Side-chain replacements in a minibinder for the Cyn operon transcriptional activator

A surface that mixes charged groups with nonpolar patches poses a chemical problem: a binder must cover the patches without leaving nearby charges deprived of both water and a partner. The site considered here, on the Cyn operon transcriptional activator from Oscillospiraceae, spread such a mixture across helices, strands and loops. All structures and binding outcomes described below were computed by a predictive model, not measured.

Target sequence, possibly one domain of the protein: MNTAALTYFLETCRCGSFSEAAEKLYLSPQGISKAVKTMEEELGCPLFLRTPGGVKLTEQGLLVRTYAERIMAEVNQMQAELSRISGTSSRRGCLGITMGASEVVGKEKIAQIQALASQAGMSWVDSVDLLCEEEVLNGTYDMAITAGPVDGNKFAVKLLRKGPLCAFVHKSHPFYERESIGYSDLKNQRLITTNSNFKTYHQLTEACRYYGFEPDIAATTITLRDTCRSYPDRTAVGISTYLILGKIKYQDFRAVPIADERYGWELVLIAQKGRRLSEVQNELCWKILNCAYEKF

Starting sequence of the 76-residue minibinder: KTMERRKILIDQINMAAMAQQVSKAEIAFTEKILAAMDESSDEDDRKRDEAHLAEAKENLVYYAAQYETALTELQK

Modelled complex:
Amino acid sequence: MNTAALTYFLETCRCGSFSEAAEKLYLSPQGISKAVKTMEEELGCPLFLRTPGGVKLTEQGLLVRTYAERIMAEVNQMQAELSRISGTSSRRGCLGITMGASEVVGKEKIAQIQALASQAGMSWVDSVDLLCEEEVLNGTYDMAITAGPVDGNKFAVKLLRKGPLCAFVHKSHPFYERESIGYSDLKNQRLITTNSNFKTYHQLTEACRYYGFEPDIAATTITLRDTCRSYPDRTAVGISTYLILGKIKYQDFRAVPIADERYGWELVLIAQKGRRLSEVQNELCWKILNCAYEKF
Amino acid sequence: KTMERRKILIDQINMAAMAQQVSKAEIAFTEKILAAMDESSDEDDRKRDEAHLAEAKENLVYYAAQYETALTELQK
Repeated sequence: MNTAALTYFLETCRCGSFSEAAEKLYLSPQGISKAVKTMEEELGCPLFLRTPGGVKLTEQGLLVRTYAERIMAEVNQMQAELSRISGTSSRRGCLGITMGASEVVGKEKIAQIQALASQAGMSWVDSVDLLCEEEVLNGTYDMAITAGPVDGNKFAVKLLRKGPLCAFVHKSHPFYERESIGYSDLKNQRLITTNSNFKTYHQLTEACRYYGFEPDIAATTITLRDTCRSYPDRTAVGISTYLILGKIKYQDFRAVPIADERYGWELVLIAQKGRRLSEVQNELCWKILNCAYEKF
Repeated sequence: KTMERRKILIDQINMAAMAQQVSKAEIAFTEKILAAMDESSDEDDRKRDEAHLAEAKENLVYYAAQYETALTELQK
């Protein structure tokens, strides 16, 4: 078992299939499947179960994922420290920035943050909500600007923005005239939201389950505003963050906040909890806060 | 070169590809909305959708460049 096998295992966990992981890693599905099978044999337990749509983690697989992330984080930390001692630019830190962050804080502030990262000798990459969490935990990103809440046991967290989820509805929908709604109001509503790579999906599903029902997610989309505005019969309720949808007036549509203190949406700066950041990286964290933090 | 560098580049390629798809969908939808407007349409709505279209086109160019840069670097 080596770091390549751990990487293949972790990518398979993210993708839910060997074929998709192989495509993303530019490898054959058979090569990844064989490497993972060898890993299962060495560990003496199955890590995945086959499903019609791909694979799912076993309970042992969940445990191994936690440790694989820690191992890869230590490998990345070692490489970062060697680069610092050697003074080579090939060992630069990395800042992940989730898609949609610019809609929350504005393109100018994201450009300032990107410039601050470069001035600190770090690279930056565009990313997505849950990929940011995974890549911070395995050390590929030293820090990330991503969607929260996140697990405070796994991450050191600095809050940048906070707000509720909202219902995006046509003027003919009963919610349109409401000052606010609750998650229980979403029972028996046809919902459109983000896919499961984004925080909104998980906040919505967890909130509905907390209030005793399963959300009826009729469609997922990466273009929520356009999907909702074109949806037939105007009965669908779009779910996203008020931090984005509440800023803009729309013809015949309104973003109605979901007033709930337990379930909302955040923009956060994260690093792995307990990870030693360089002095320059710590300064970057404070500069990002100064640039992007808004009192709420 | 390193496994970690390759992974970052691959993630960037995949993210840029997805972001291009978002931009293309926004362009197509917004062009459809603008084409449906007439003299009775609200002028503020027209300006807003024109700004959205311009932004989506800029984003498409940006993410296409990010994709090509990352792909070129990966192939070195």

The binder's first helix ran from the target's Ala4 and Tyr26 past Asp126 to Ile222, while its second helix met the target's Lys107, Arg229 and Lys249. Each variant was made from, and compared with, the working design, meaning the best sequence up to that point.

The replacement R48Q, in the second helix, was predicted to stabilize the complex greatly. Like the arginine, Gln48 hydrogen-bonded to the backbone of target Lys249, but it also lay against target Tyr250. Farther away, binder Ile8 gained contact with target Cys94, and binder Asn14 with target Lys24. A shorter, neutral side chain may have suited this lysine-bearing loop better. R48Q was carried forward.

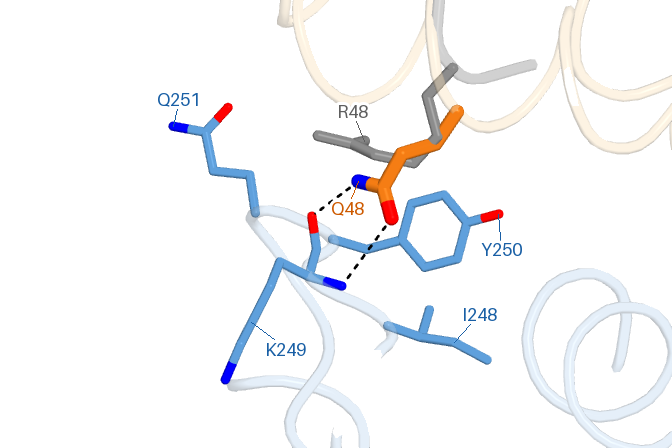
R48Q beside target Lys249 and Tyr250, with the old side chain in gray, the new one in orange and target residues in blue. Throughout, dashed lines are the polar contacts of just the one model drawn; the text goes by what most predictions agree on, which may be fewer bonds.

N14E, in the first helix, ranked about level with the working design. Glutamate exchanged a hydrogen bond to the backbone of target Lys24 for a salt bridge with that residue, while contacts with target Ala4, Tyr26 and Cys94 were lost elsewhere. Gains and losses may have cancelled, and Asn14 stayed.

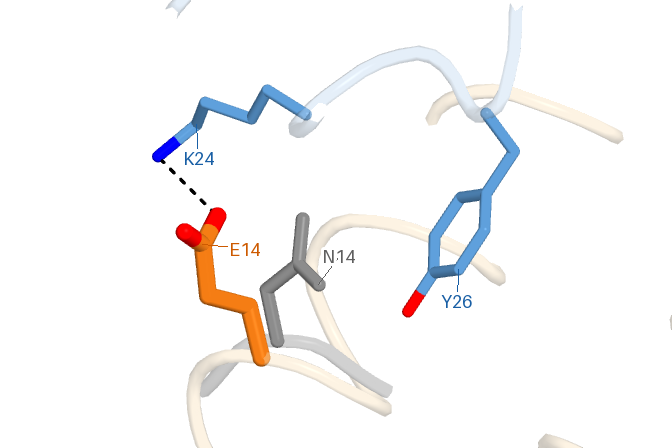
N14E with target Lys24 and Tyr26.

The Q12L variant was expected to be a far weaker binder. Gln12 had rested against Val125 in a target strand, a neighbor that might seem to suit leucine. The variant could not be placed reliably on the target, so no new contacts explained the result. Glutamine, whose polar tip or shape may have mattered, was retained.

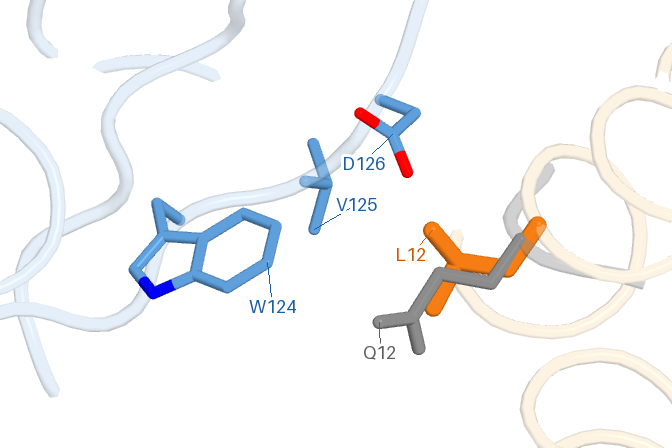
Q12L with target Trp124, Val125 and Asp126.

The calculation strongly favored M15F. Met15 had contacted the target's strand residues Asp126 and Ser127; phenylalanine kept these neighbors and also reached target Met99 and Val128. Its broad, rigid ring probably covered this nonpolar patch more fully than the flexible methionine. Phe15 joined Gln48 in the working design.

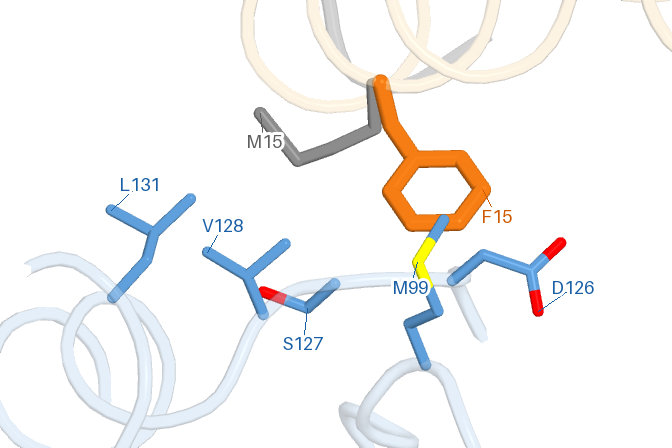
M15F among target Met99, Asp126, Ser127 and Val128.

I10V left the ranking essentially unchanged. Ile10 had touched Leu25 and Tyr26 of the target, whereas valine, one carbon smaller, reached only Leu25. The position apparently tolerated a smaller nonpolar group, but isoleucine was kept.

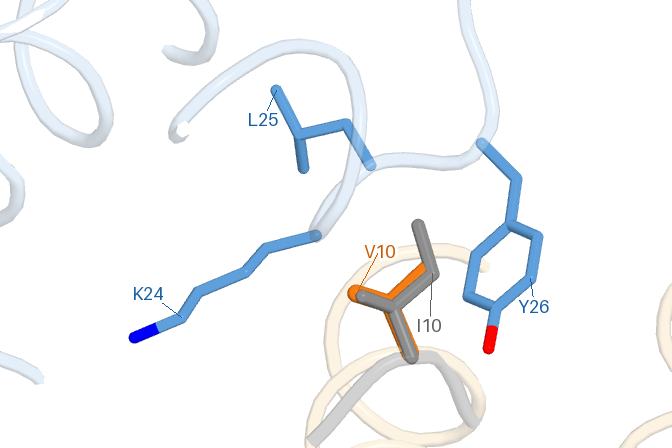
I10V beside target Lys24, Leu25 and Tyr26.

The I8L variant ranked lower and was set aside. Leucine preserved the contacts of Ile8 with target Cys94 and Thr140 and added target Val125. Binder Arg6 also gained a hydrogen bond to the backbone of target Leu25, and binder Glu26 no longer lay near the like charge of target Asp226. These seemingly helpful changes did not explain the decline; isoleucine's branching may simply have fitted better.

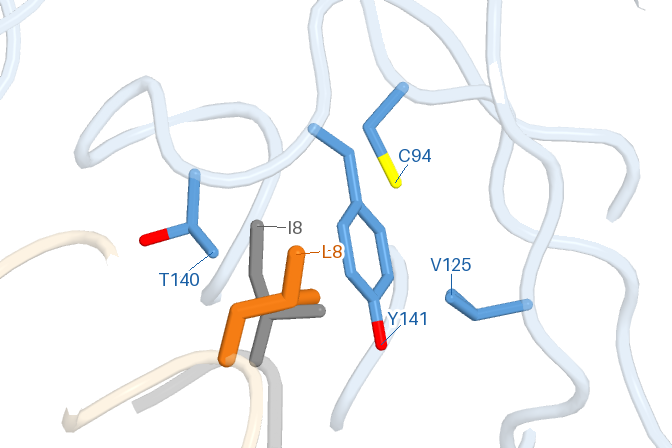
I8L with target Cys94, Val125 and Thr140.

Together, F15R and E26R were predicted to destabilize the complex severely. Phe15 had covered the target patch around Met99, and Glu26 had touched target Thr223 near Asp226, but the variant yielded no dependable binding arrangement. Placing a charge on the nonpolar patch plausibly outweighed any relief of repulsion at position 26, although neither replacement was tested alone. Both were discarded.

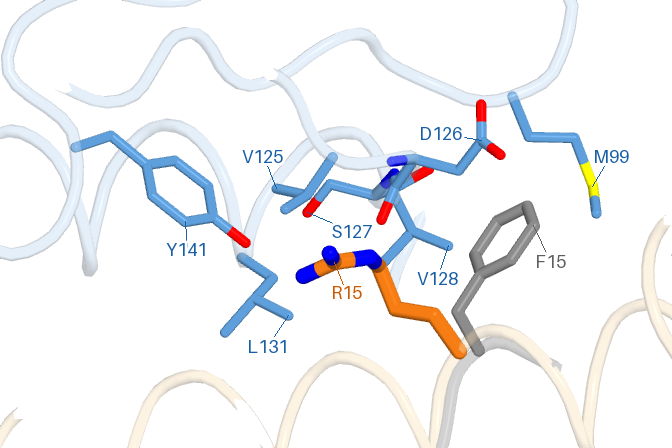
F15R, laid onto the earlier design's pose, with target Met99, Asp126, Ser127 and Val128.

N14Y was neither favored nor disfavored. Tyrosine lay against target Lys24 but lacked the hydrogen bonds that Asn14 made to that residue's backbone and to target Tyr26. Meanwhile, binder Arg6 gained one to the backbone of target Leu25. As with N14E, the asparagine's bonds appeared dispensable, though the working design stayed as it was.

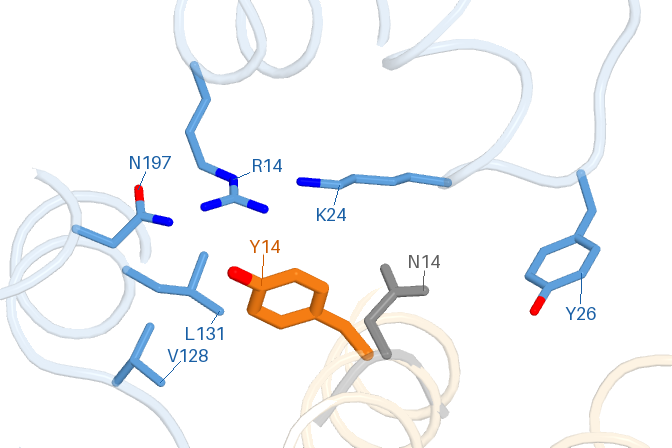
N14Y near target Lys24, Tyr26 and Val128.

The calculation disfavored the pair I33Q and H52E. Ile33 had only grazed target Arg229 and Ser230, and glutamine grazed Arg229 alone. In the second helix, His52 had leaned on target Arg225 and hydrogen-bonded to target Asp226; glutamate instead formed a salt bridge with Arg225. Binder Gln48 also lost its bond to the backbone of target Lys249. The new ion pair may not have repaid these losses, but the effects of the replacements could not be separated, and neither was kept.

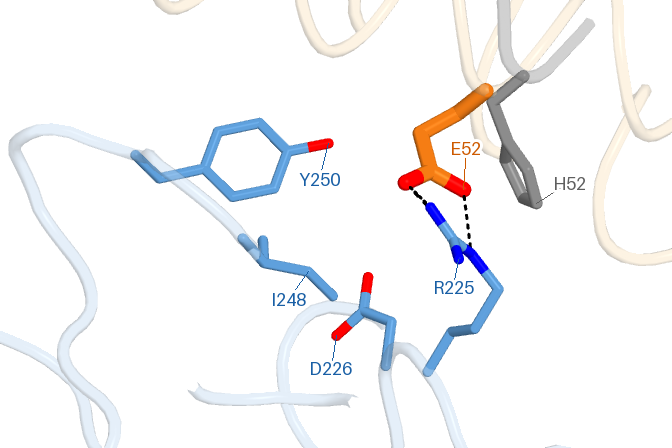
H52E with target Arg225, Asp226 and Tyr250.

D11M was expected to bind about as well as the working design. Asp11 had hydrogen-bonded to target Tyr141 while lying near the like charge of target Glu135. Methionine fitted against these residues and target Leu131, while binder Lys7 lost its salt bridge with target Glu11 and gained a hydrogen bond to target Thr140. The exchange seemed even, and Asp11 remained.

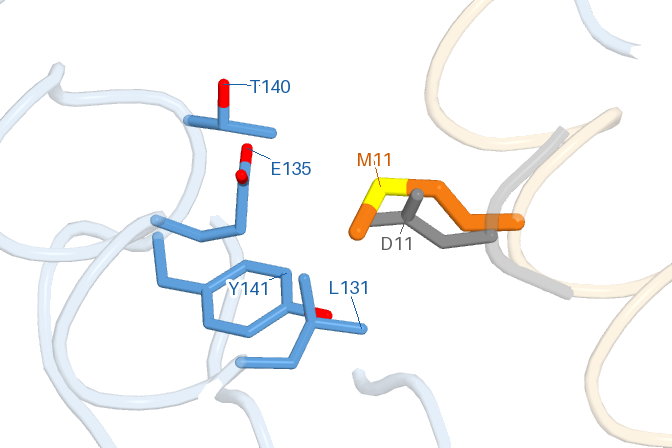
D11M among target Leu131, Glu135, Thr140 and Tyr141.

With K7Q, predicted stability hardly changed. Lys7 had formed salt bridges with the target's Glu11 and Glu135 and touched its Leu25 and Thr140, whereas glutamine retained only Thr140. Salt bridges often yield little once the cost of displacing water is paid, which may have applied here. The replacement was not adopted.

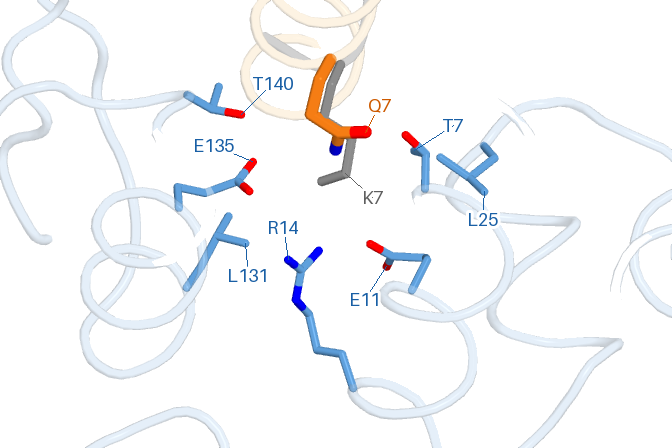
K7Q with target Glu11, Leu25, Glu135 and Thr140.

The variant combining I10Q and D49I ranked far lower. Gln10 contacted and hydrogen-bonded to target Tyr26 but gave up isoleucine's contact with target Leu25. Asp49 had formed a salt bridge with target Arg229 and a hydrogen bond with target Tyr250, whereas Ile49 found no lasting partner. The binder shifted, losing contacts with target Ala4, Glu11 and Asn76. Removing the aspartate's polar network was a plausible cause, but a polar residue at position 10 could also have contributed. Both replacements were dropped.

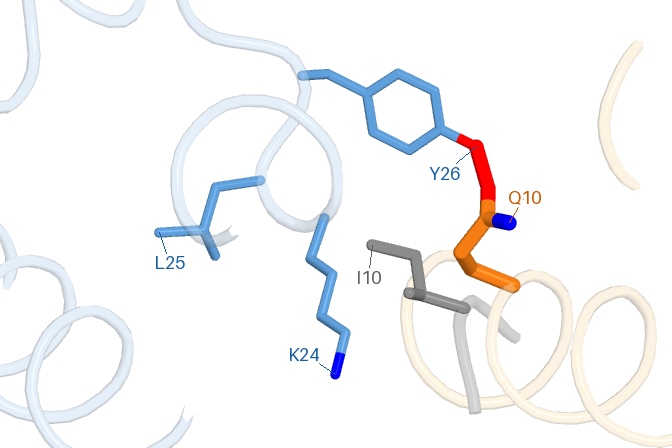
I10Q beside target Lys24, Leu25 and Tyr26.

R6V with D45T was expected to give a weaker binder. Arg6 had brushed target Leu25, Tyr26 and Leu27, and valine made no persistent contact. Thr45 kept the aspartate's contact with target Tyr250 and its hydrogen bond to the backbone of target Gln251, but no longer nestled against Gln251. The backbone of binder Asp42 gained a bond to that residue, while the first helix lost contacts with target Asn76 and Thr140. The decline could not be assigned to either replacement, and neither was retained.

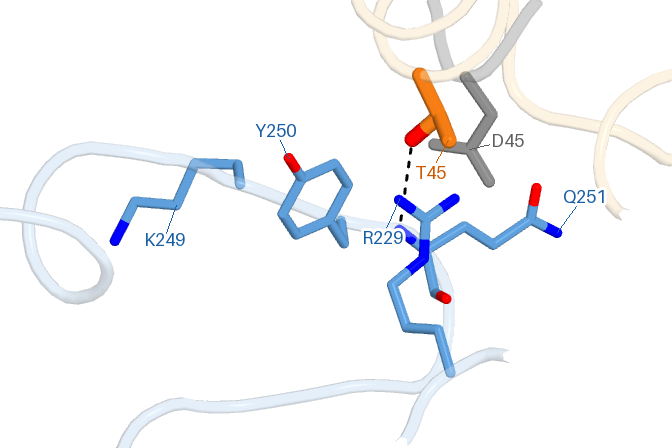
D45T with target Arg229, Tyr250 and Gln251.

V22A made no appreciable difference to the ranking. Val22 had touched the target's loop residues Ile222 and Thr223; alanine reached only Ile222, and binder Glu26 also parted from Thr223. Those contacts with the threonine seemed to contribute little. Valine stayed.

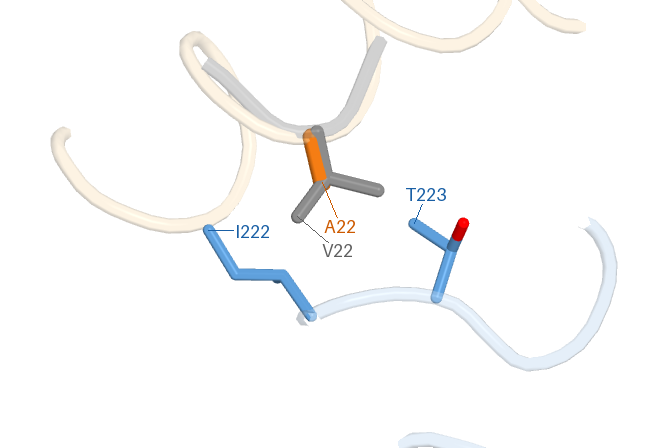
V22A beside target Ile222 and Thr223.

The E4D variant ranked alongside the working design and did not displace it. The shorter acid kept the contact with target Asn76 and the salt bridge with target Arg91, although it no longer lay closely against the arginine. Similar chemistry probably accounted for the similar result.

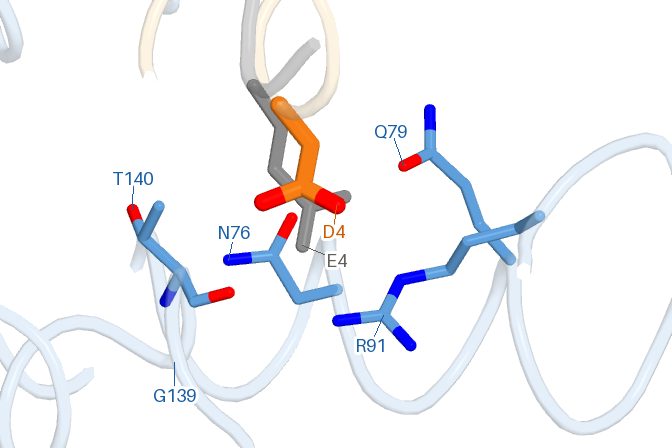
E4D with target Asn76 and Arg91.

E4V and A25T together were predicted to stabilize the complex. Val4 gave up the salt bridge with target Arg91 and settled against target Asn76 and Thr140. Thr25 lightly touched target Thr223, where alanine had had no regular partner. Elsewhere, binder Glu26 came against target Asp226, and binder Tyr63 hydrogen-bonded to target Asp126. A closer fit may have outweighed the lost ion pair, but neither replacement could be credited alone. Both entered the working design.

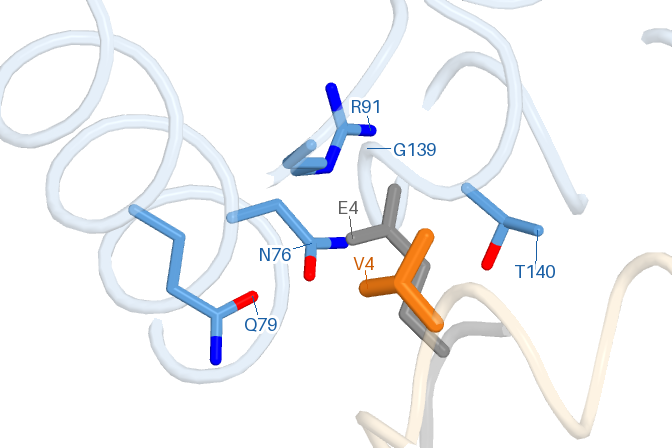
E4V near target Asn76, Arg91 and Thr140.

The calculation was indifferent to R6E. Glutamate lost the arginine's glancing contacts with target Leu25, Tyr26 and Leu27, and binder Met3 parted from target Ala4. Tolerance of a charge reversal suggested that position 6 was peripheral, though it did not establish that valine there had been harmless. Arg6 was kept.

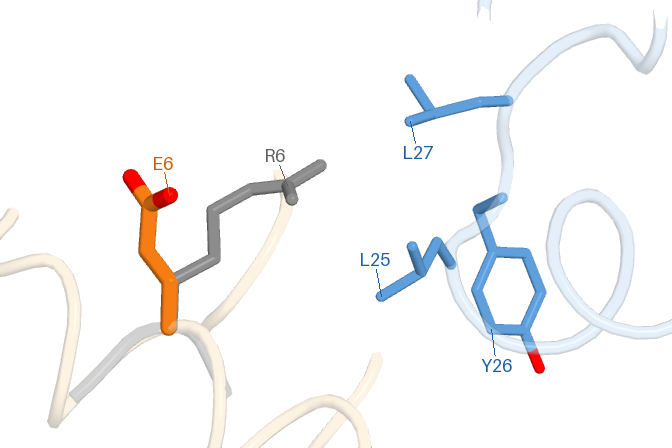
R6E beside target Leu25, Tyr26 and Leu27.

The best design overall carried E4V, M15F, A25T and R48Q. It ranked far higher than the starting design, and its interface was predicted with confidence.

Final sequence: KTMVRRKILIDQINFAAMAQQVSKTEIAFTEKILAAMDESSDEDDRKQDEAHLAEAKENLVYYAAQYETALTELQK

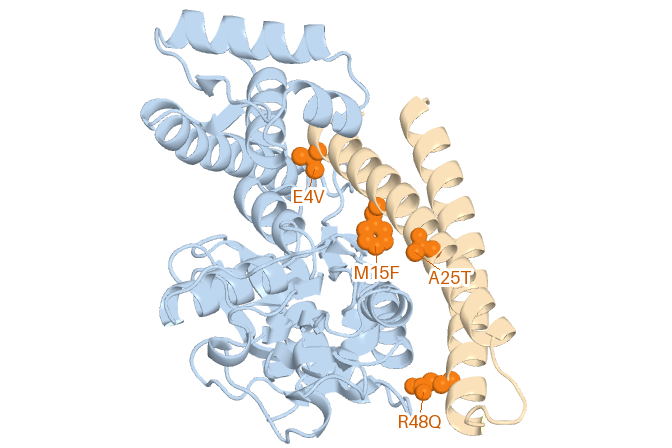
The whole final complex, with the target in pale blue, the binder in pale orange and side chains that differ from the start as orange spheres.

On the binder's first helix, the predictions favored an aromatic ring at position 15 over target Met99 and Val128, glutamine rather than leucine at position 12 beside target Val125, and isoleucine rather than leucine at position 8 against target Cys94. Val4 and Thr25 were favored as a pair. On the second helix they favored neutral glutamine over arginine at position 48, beside target Lys249 and Tyr250. They also supported keeping binder Asp45, Asp49 and His52 as polar partners for target Gln251, Arg229 and Asp226, respectively, although that evidence came only from paired replacements.

Binder positions 6, 7, 10, 11, 14 and 22 tolerated the single replacements tried. Besides leucine at positions 8 and 12, the combinations to avoid were those that put arginine at positions 15 and 26 or disturbed the polar contacts of the second helix. Overall, the predictions favored well-fitted nonpolar cover near the target's strands and hydrogen-bonding partners along its Tyr250 loop, while an added salt bridge or nonpolar contact did not by itself ensure a higher rank.